# Fitting a nanobody to a Leptospira anti-anti-sigma factor

This site on a putative anti-anti-sigma regulatory factor from Leptospira posed a mixed chemical problem. Helices rich in leucine and isoleucine lay beside loops bearing charged side chains and open backbone groups. A binder had to cover the hydrophobic surface without burying polar atoms that lacked partners.

Target sequence: MNPKVFRLDSVDLNVRIKMVTELTTEKSYLIESNRLDLYSAQGLEEEMTKLFQKGMSVIYIDFSNVEEVSSAVLGLFLYKKVMFQKQGVRLFLINVKPQIQKILKILHLSGHLLP

Starting nanobody: QVQLVESGGGLVQPGGSLRLSCAASGFSSRFYLINWVRQPPGKGLEWVSGIFGFPGFPTYADSVEGRFTIIRDNDKKMVYLQMTSLKTEDTAVYYCAREKDSFFGHGSVWFLVEGQGTQVTVSS

All structures and changes in binding described here were computed, not measured. Numbering runs sequentially along each chain, without an antibody scheme. Target residues are always labelled as such; all others belong to the binder.

In the starting model, F31, F52, F54 and F57 covered the helix bearing target G75, L78 and Y79. E99 hydrogen-bonded to target S71, F103 lay across the charged loops, and F104 paired its backbone with that of target V69. This was the first working design.

## 1. S102->G + F103->V

With S102->G + F103->V, the binder was predicted to bind more tightly. Valine kept the phenylalanine's contacts with target R35, D37, E68, V69 and S70, while position 102 still only grazed the surface. The L33 backbone gained a hydrogen bond to target S71. Smaller residues may have let the loop settle, though neither substitution could be credited alone. Both entered the working design.

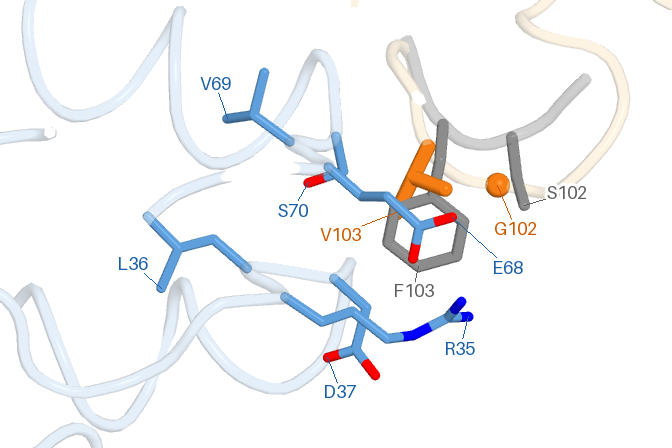
F103->V and S102->G beside target R35, D37 and E68 to S70, with old side chains gray, new ones orange and target residues blue. The close-ups each come from a single predicted structure, whose polar contacts are dashed; the description keeps to bonds found in a majority of the models.

## 2. P55->V + F104->L

The binder bearing P55->V + F104->L underperformed the working design in predicted binding. Position 55 touched target Y79 as either residue. Leucine at 104 preserved the backbone bond to target V69 but lost target L74 and L107, suggesting that it filled this hydrophobic space less well. The pair was dropped.

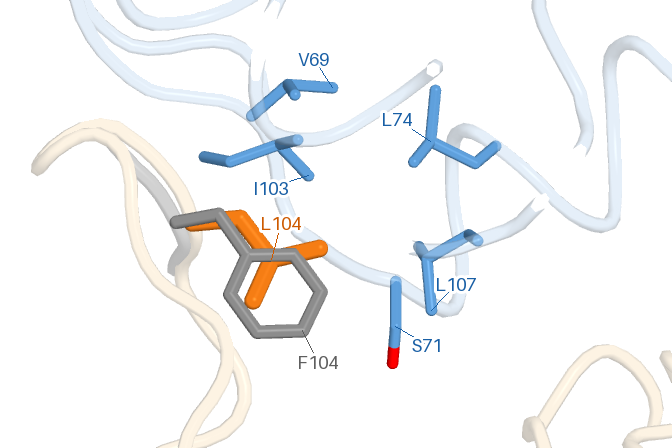
F104->L among target V69, S71, L74, I103 and L107.

## 3. S29->L + V103->F + F104->L

For S29->L + V103->F + F104->L, the prediction was looser binding. L29 found no lasting partner, and the restored F103 exchanged target S70 for target L36. L104 reached target L74 this time but again missed target L107. R30 also lost a salt bridge to target E45. The cost could not be divided among the substitutions, and none was kept.

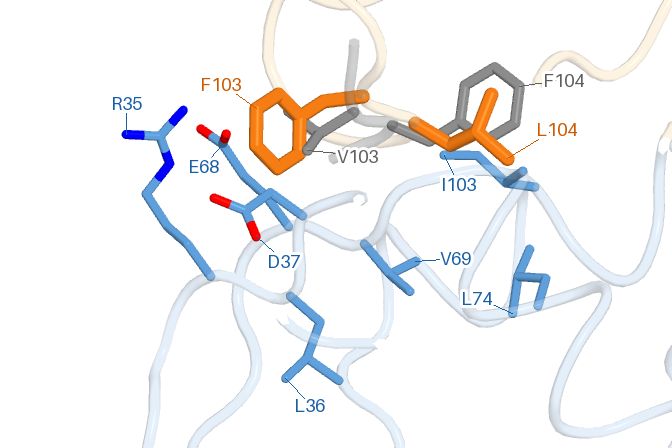
F104->L and V103->F with target R35 to D37, E68, V69, L74 and I103.

## 4. T59->G + E99->H + G102->S

The T59->G + E99->H + G102->S variant was expected to be less able to bind. Glycine removed the hydroxyl that had bonded to the backbone of target L107, and histidine did not reproduce the glutamate's hydrogen bonds to target S71. S102 made no stable contact. The lost polar bonds offered a plausible explanation, and the working design stood.

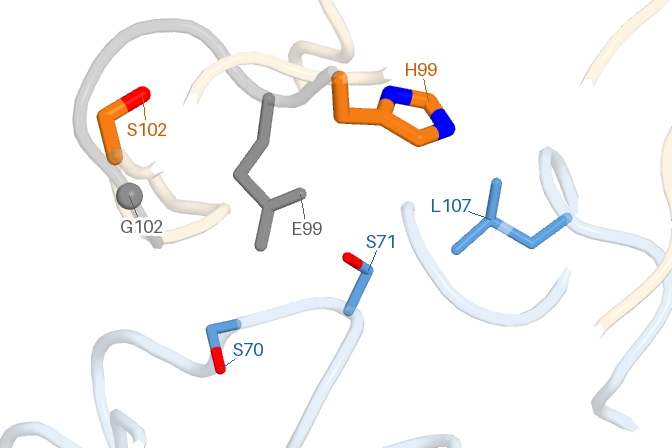
E99->H and G102->S near target S70, S71 and L107.

## 5. F104->L

The computed affinity with F104->L alone trailed that of the working design. The backbone bond to target V69 survived, but contacts with target L74 and L107 disappeared. This isolated a substitution shared by steps 2 and 3. Leucine is hydrophobic too, so the ring's advantage probably lay in its reach and breadth. F104 stayed.

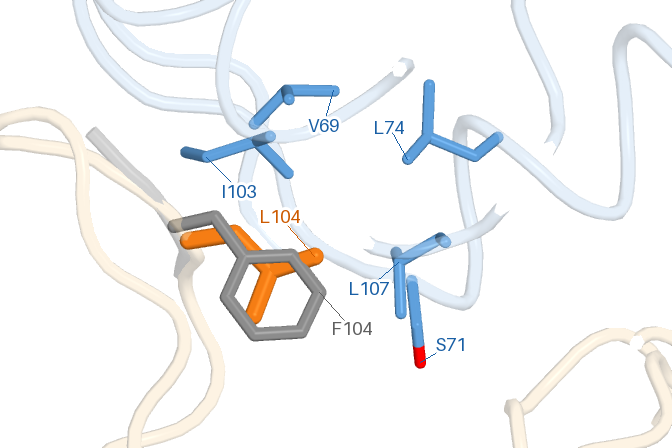
F104->L on its own, facing target V69, S71, L74, I103 and L107.

## 6. F111->D

With F111->D, the modelled binder bound far more tightly. Phenylalanine had only brushed target L107, and aspartate had no persistent target contact. W47 gained target I106 as V109 lost it, and F57 lost target L109. These small shifts did not explain so large a gain. D111 was carried forward.

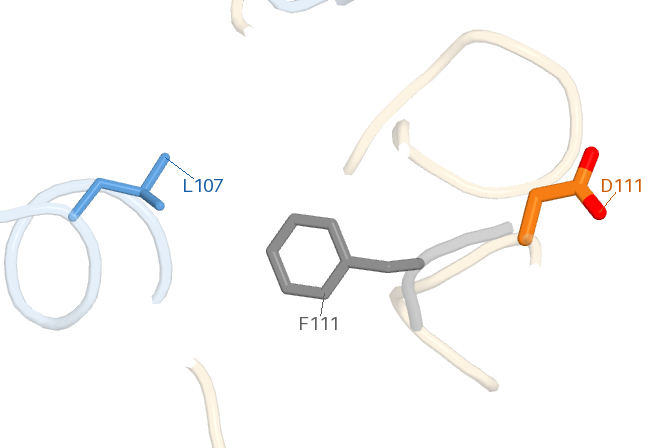
F111->D near target L107.

## 7. F31->Y + L33->T + F57->S

The binder bearing F31->Y + L33->T + F57->S fell far below the working design in predicted binding. It could not be placed reliably on the target, so its new contacts were unknown. Previously, F31 had covered target G75, L76 and Y79, L33 had met target S71 and L107, and F57 had rested against target L78 and H112. Small polar residues at 33 and 57 may have removed too much hydrophobic surface. The set was discarded.

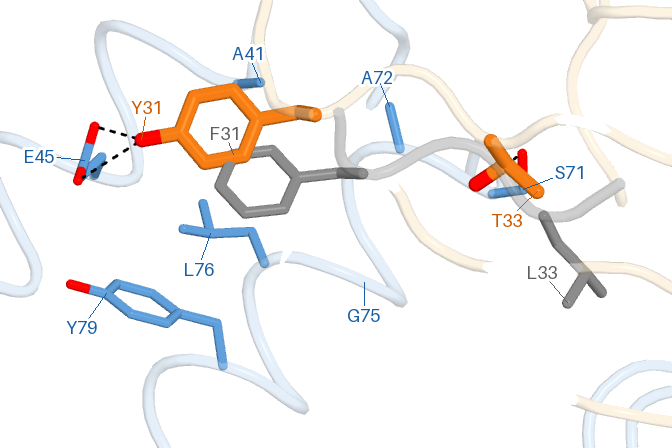
F31->Y and L33->T with target E45, S71, A72, G75, L76 and Y79.

## 8. F31->Y + L33->M + P55->V

For F31->Y + L33->M + P55->V, the prediction was tighter binding. Y31 occupied a different patch from F31, lying against target F6, L8 and L38 and hydrogen-bonding to the backbone of target R7. M33 retained the backbone bond to target S71 and contact with target L107. V55 met target Y79, and F54 reached target V5.

All three substitutions joined the working design, with their separate contributions unresolved. Y31 and V55 had each appeared in a losing combination, a reminder that a group's result need not apply to each member.

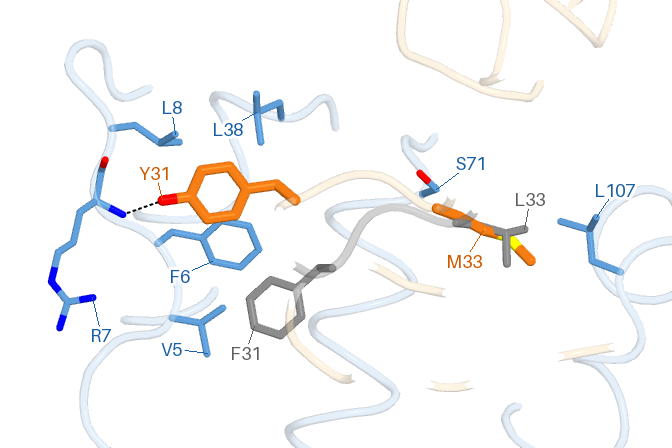
F31->Y and L33->M with target V5 to L8, L38, S71 and L107.

## 9. G105->I

The G105->I variant was expected to be much less able to bind. Glycine had skimmed target E67, Q99 and I100, whereas isoleucine made no lasting contact, and both F104 and W110 lost target L107. A bulky, branched residue probably disturbed the loop's shape. Glycine was retained.

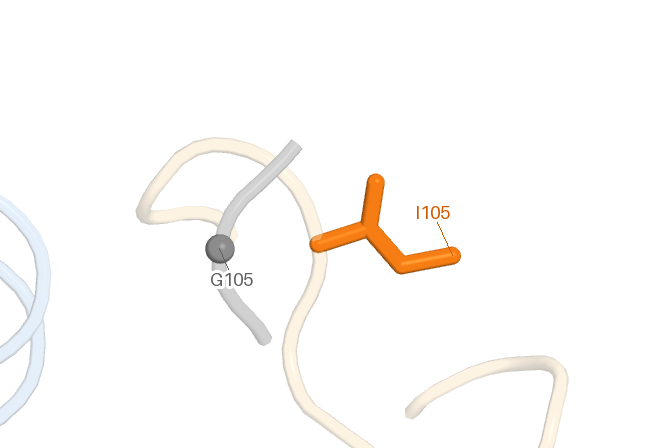
G105->I, with the old binder laid onto the new pose and no target residue close enough to draw.

## 10. E99->L

The predicted affinity with E99->L fell far short of the working design's. Leucine touched target S71 and L107, but could not replace the glutamate's hydrogen bonds to the backbone and side chain of target S71. Y31 also left target F6, R7 and L8 for the helix. Hydrophobic contact seemed a poor exchange for this polar anchor, and E99 stayed.

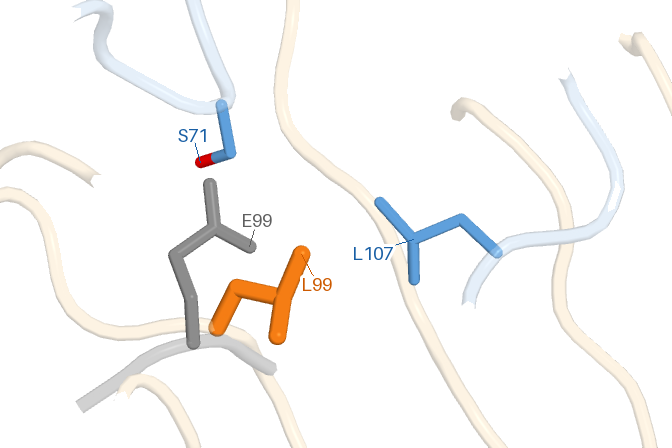
E99->L beside target S71 and L107, with the old binder laid onto the new pose.

## 11. V103->T

With V103->T, the binder was predicted to bind far less tightly. Threonine kept all of valine's neighbours and added hydrogen bonds to target R35 and E68, so the contacts did not account for the loss. Possibly the new bonds failed to repay the cost of stripping water from these polar groups. Valine was kept.

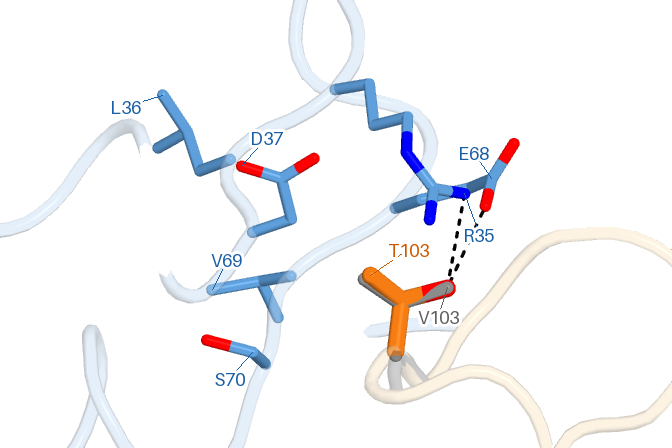
V103->T against target R35 to D37 and E68 to S70.

## 12. G102->Y

The binder bearing G102->Y greatly underperformed the working design in computed binding. Like glycine, tyrosine made only glancing contact with target S70. Elsewhere, Y31 lost target F6 and its bond to target R7, and F54 lost target V5. The added ring may have crowded that arrangement, and it was rejected.

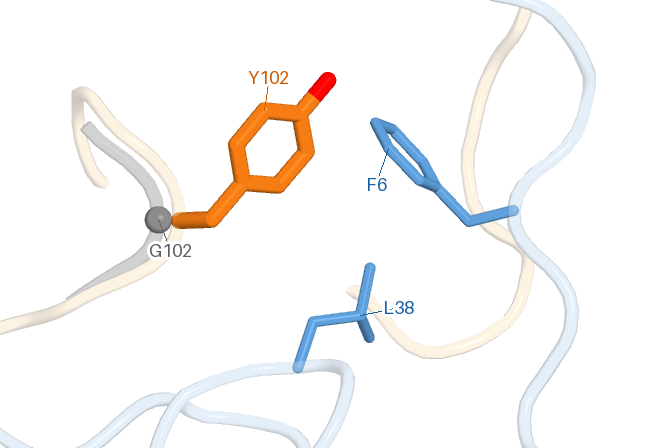
G102->Y near target F6 and L38.

## 13. E99->Y

For E99->Y, the prediction was much looser binding. Tyrosine leaned on target L107, the hydrogen bonds to target S71 vanished, and the binder shifted position. New bonds from R30 and Y31 to target E45 did not compensate. As with histidine and leucine, loss of the glutamate's anchor was a likely cause. The working design was unchanged.

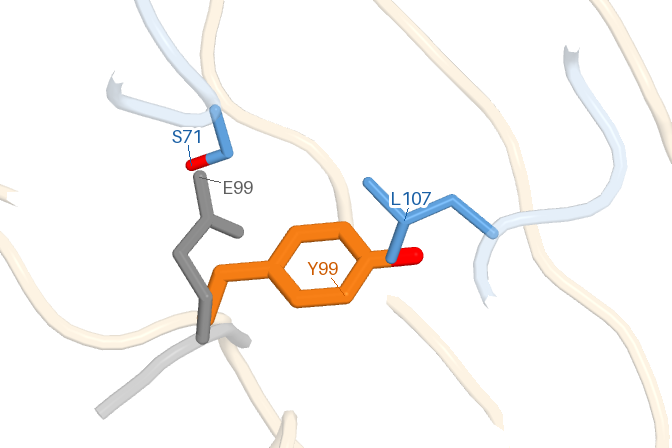
E99->Y beside target S71 and L107, with the old binder superimposed on the new pose.

## 14. F52->Y

The F52->Y variant was expected to be far less able to bind. The ring still met target L74, G75, L78 and L109 but lost target S71, and Y31 again left target F6, R7 and L8. This largely nonpolar patch probably accommodated the extra hydroxyl poorly. F52 remained.

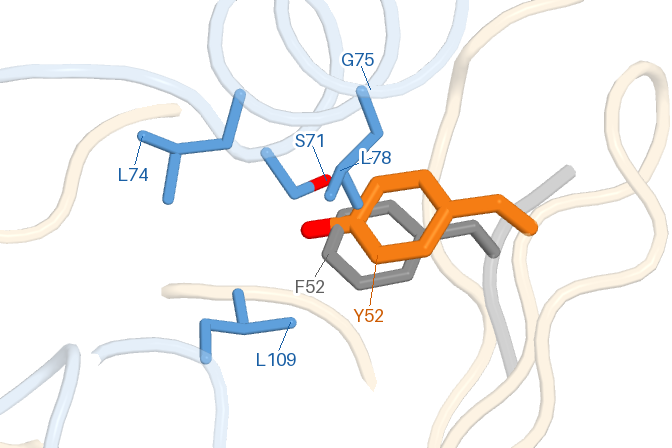
F52->Y among target S71, L74, G75, L78 and L109.

## 15. T59->S + G105->S

The modelled affinity with T59->S + G105->S trailed that of the working design. S59 preserved the hydrogen bond to the backbone of target L107, while S105 only grazed target E68. W110 lost target L107, as in step 9. That hinted again at a preference for glycine at 105, although the lost methyl at 59 could also have mattered. Neither substitution was adopted.

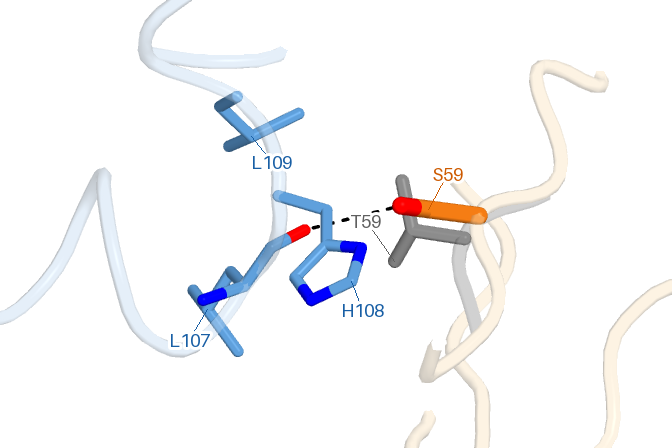
T59->S beside target L107, H108 and L109.

## 16. F54->A + V103->L

With F54->A + V103->L, predicted binding became much weaker. Alanine no longer reached target V5, and Y31 lost its hold on target F6, R7 and L8. L103 touched the same residues as valine. F54 may have supported the Y31 arrangement, but a poorer fit at 103 could not be excluded. Both were dropped.

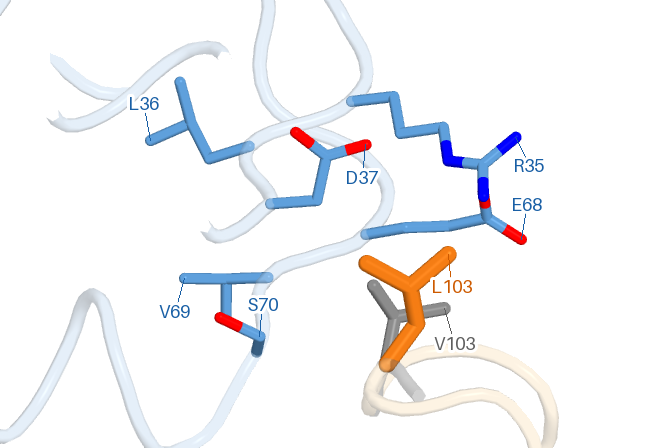
V103->L against target R35 to D37 and E68 to S70.

## 17. F54->I + F57->Y + W110->D

The binder bearing F54->I + F57->Y + W110->D performed about like the working design in predicted binding. I54 held target V5 and added target F6. Y57 gained a hydrogen bond to target H112 but gave up target L78 and L109, and D110 lost the tryptophan's contact with target L107. Gains and losses may have cancelled, or each may have been small. The set was not carried forward.

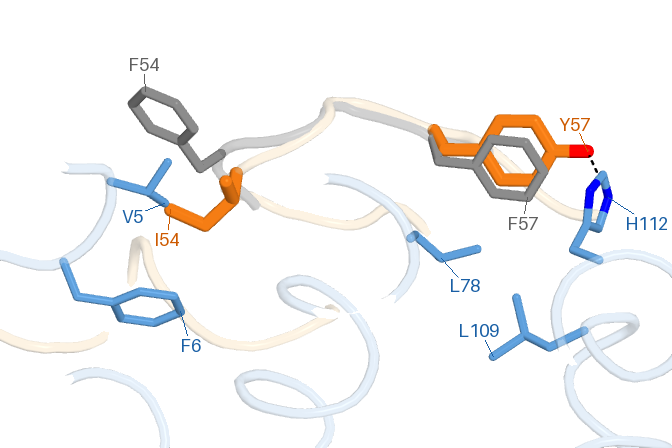
F54->I and F57->Y with target V5, F6, L78, L109 and H112.

## The resulting design and what the target favored

The best design came from step 8 and was predicted to bind far better than the start. It carried F31->Y + L33->M + P55->V + S102->G + F103->V + F111->D.

Final sequence: QVQLVESGGGLVQPGGSLRLSCAASGFSSRYYMINWVRQPPGKGLEWVSGIFGFVGFPTYADSVEGRFTIIRDNDKKMVYLQMTSLKTEDTAVYYCAREKDGVFGHGSVWDLVEGQGTQVTVSS

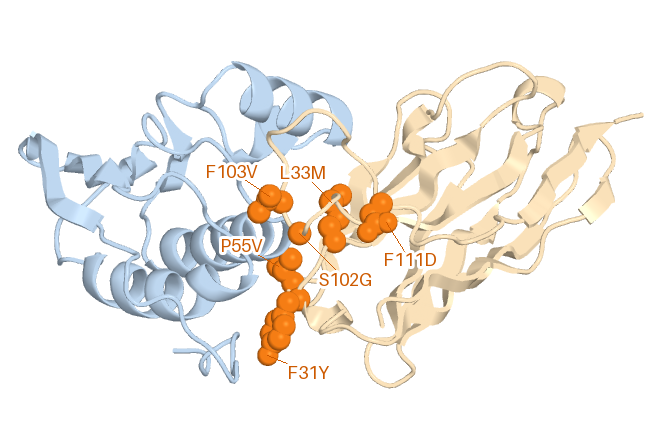
The whole final complex, with the target pale blue, the binder pale orange and side chains that differ from the start as orange spheres.

The predictions favored a polar anchor flanked by hydrophobic rings: glutamate at 99 bonded to target S71, with phenylalanines at 52 and 104 against the leucine-rich helices. Beside the target's charged loops they favored compact, nonpolar valine at 103 and glycines at 102 and 105. Aspartate was strongly preferred to phenylalanine at 111, for reasons the contacts did not reveal.

Less direct evidence, from combined substitutions, supported tyrosine at 31 near target F6 to L8, hydrophobic residues at 33, 54 and 55, an aromatic ring at 57, and threonine at 59 bonded to the backbone of target L107.

The predictions argued against replacing E99, shrinking F104 to leucine, adding bulk at 102 or 105, and introducing a hydroxyl at 52 or 103, even where it made new hydrogen bonds.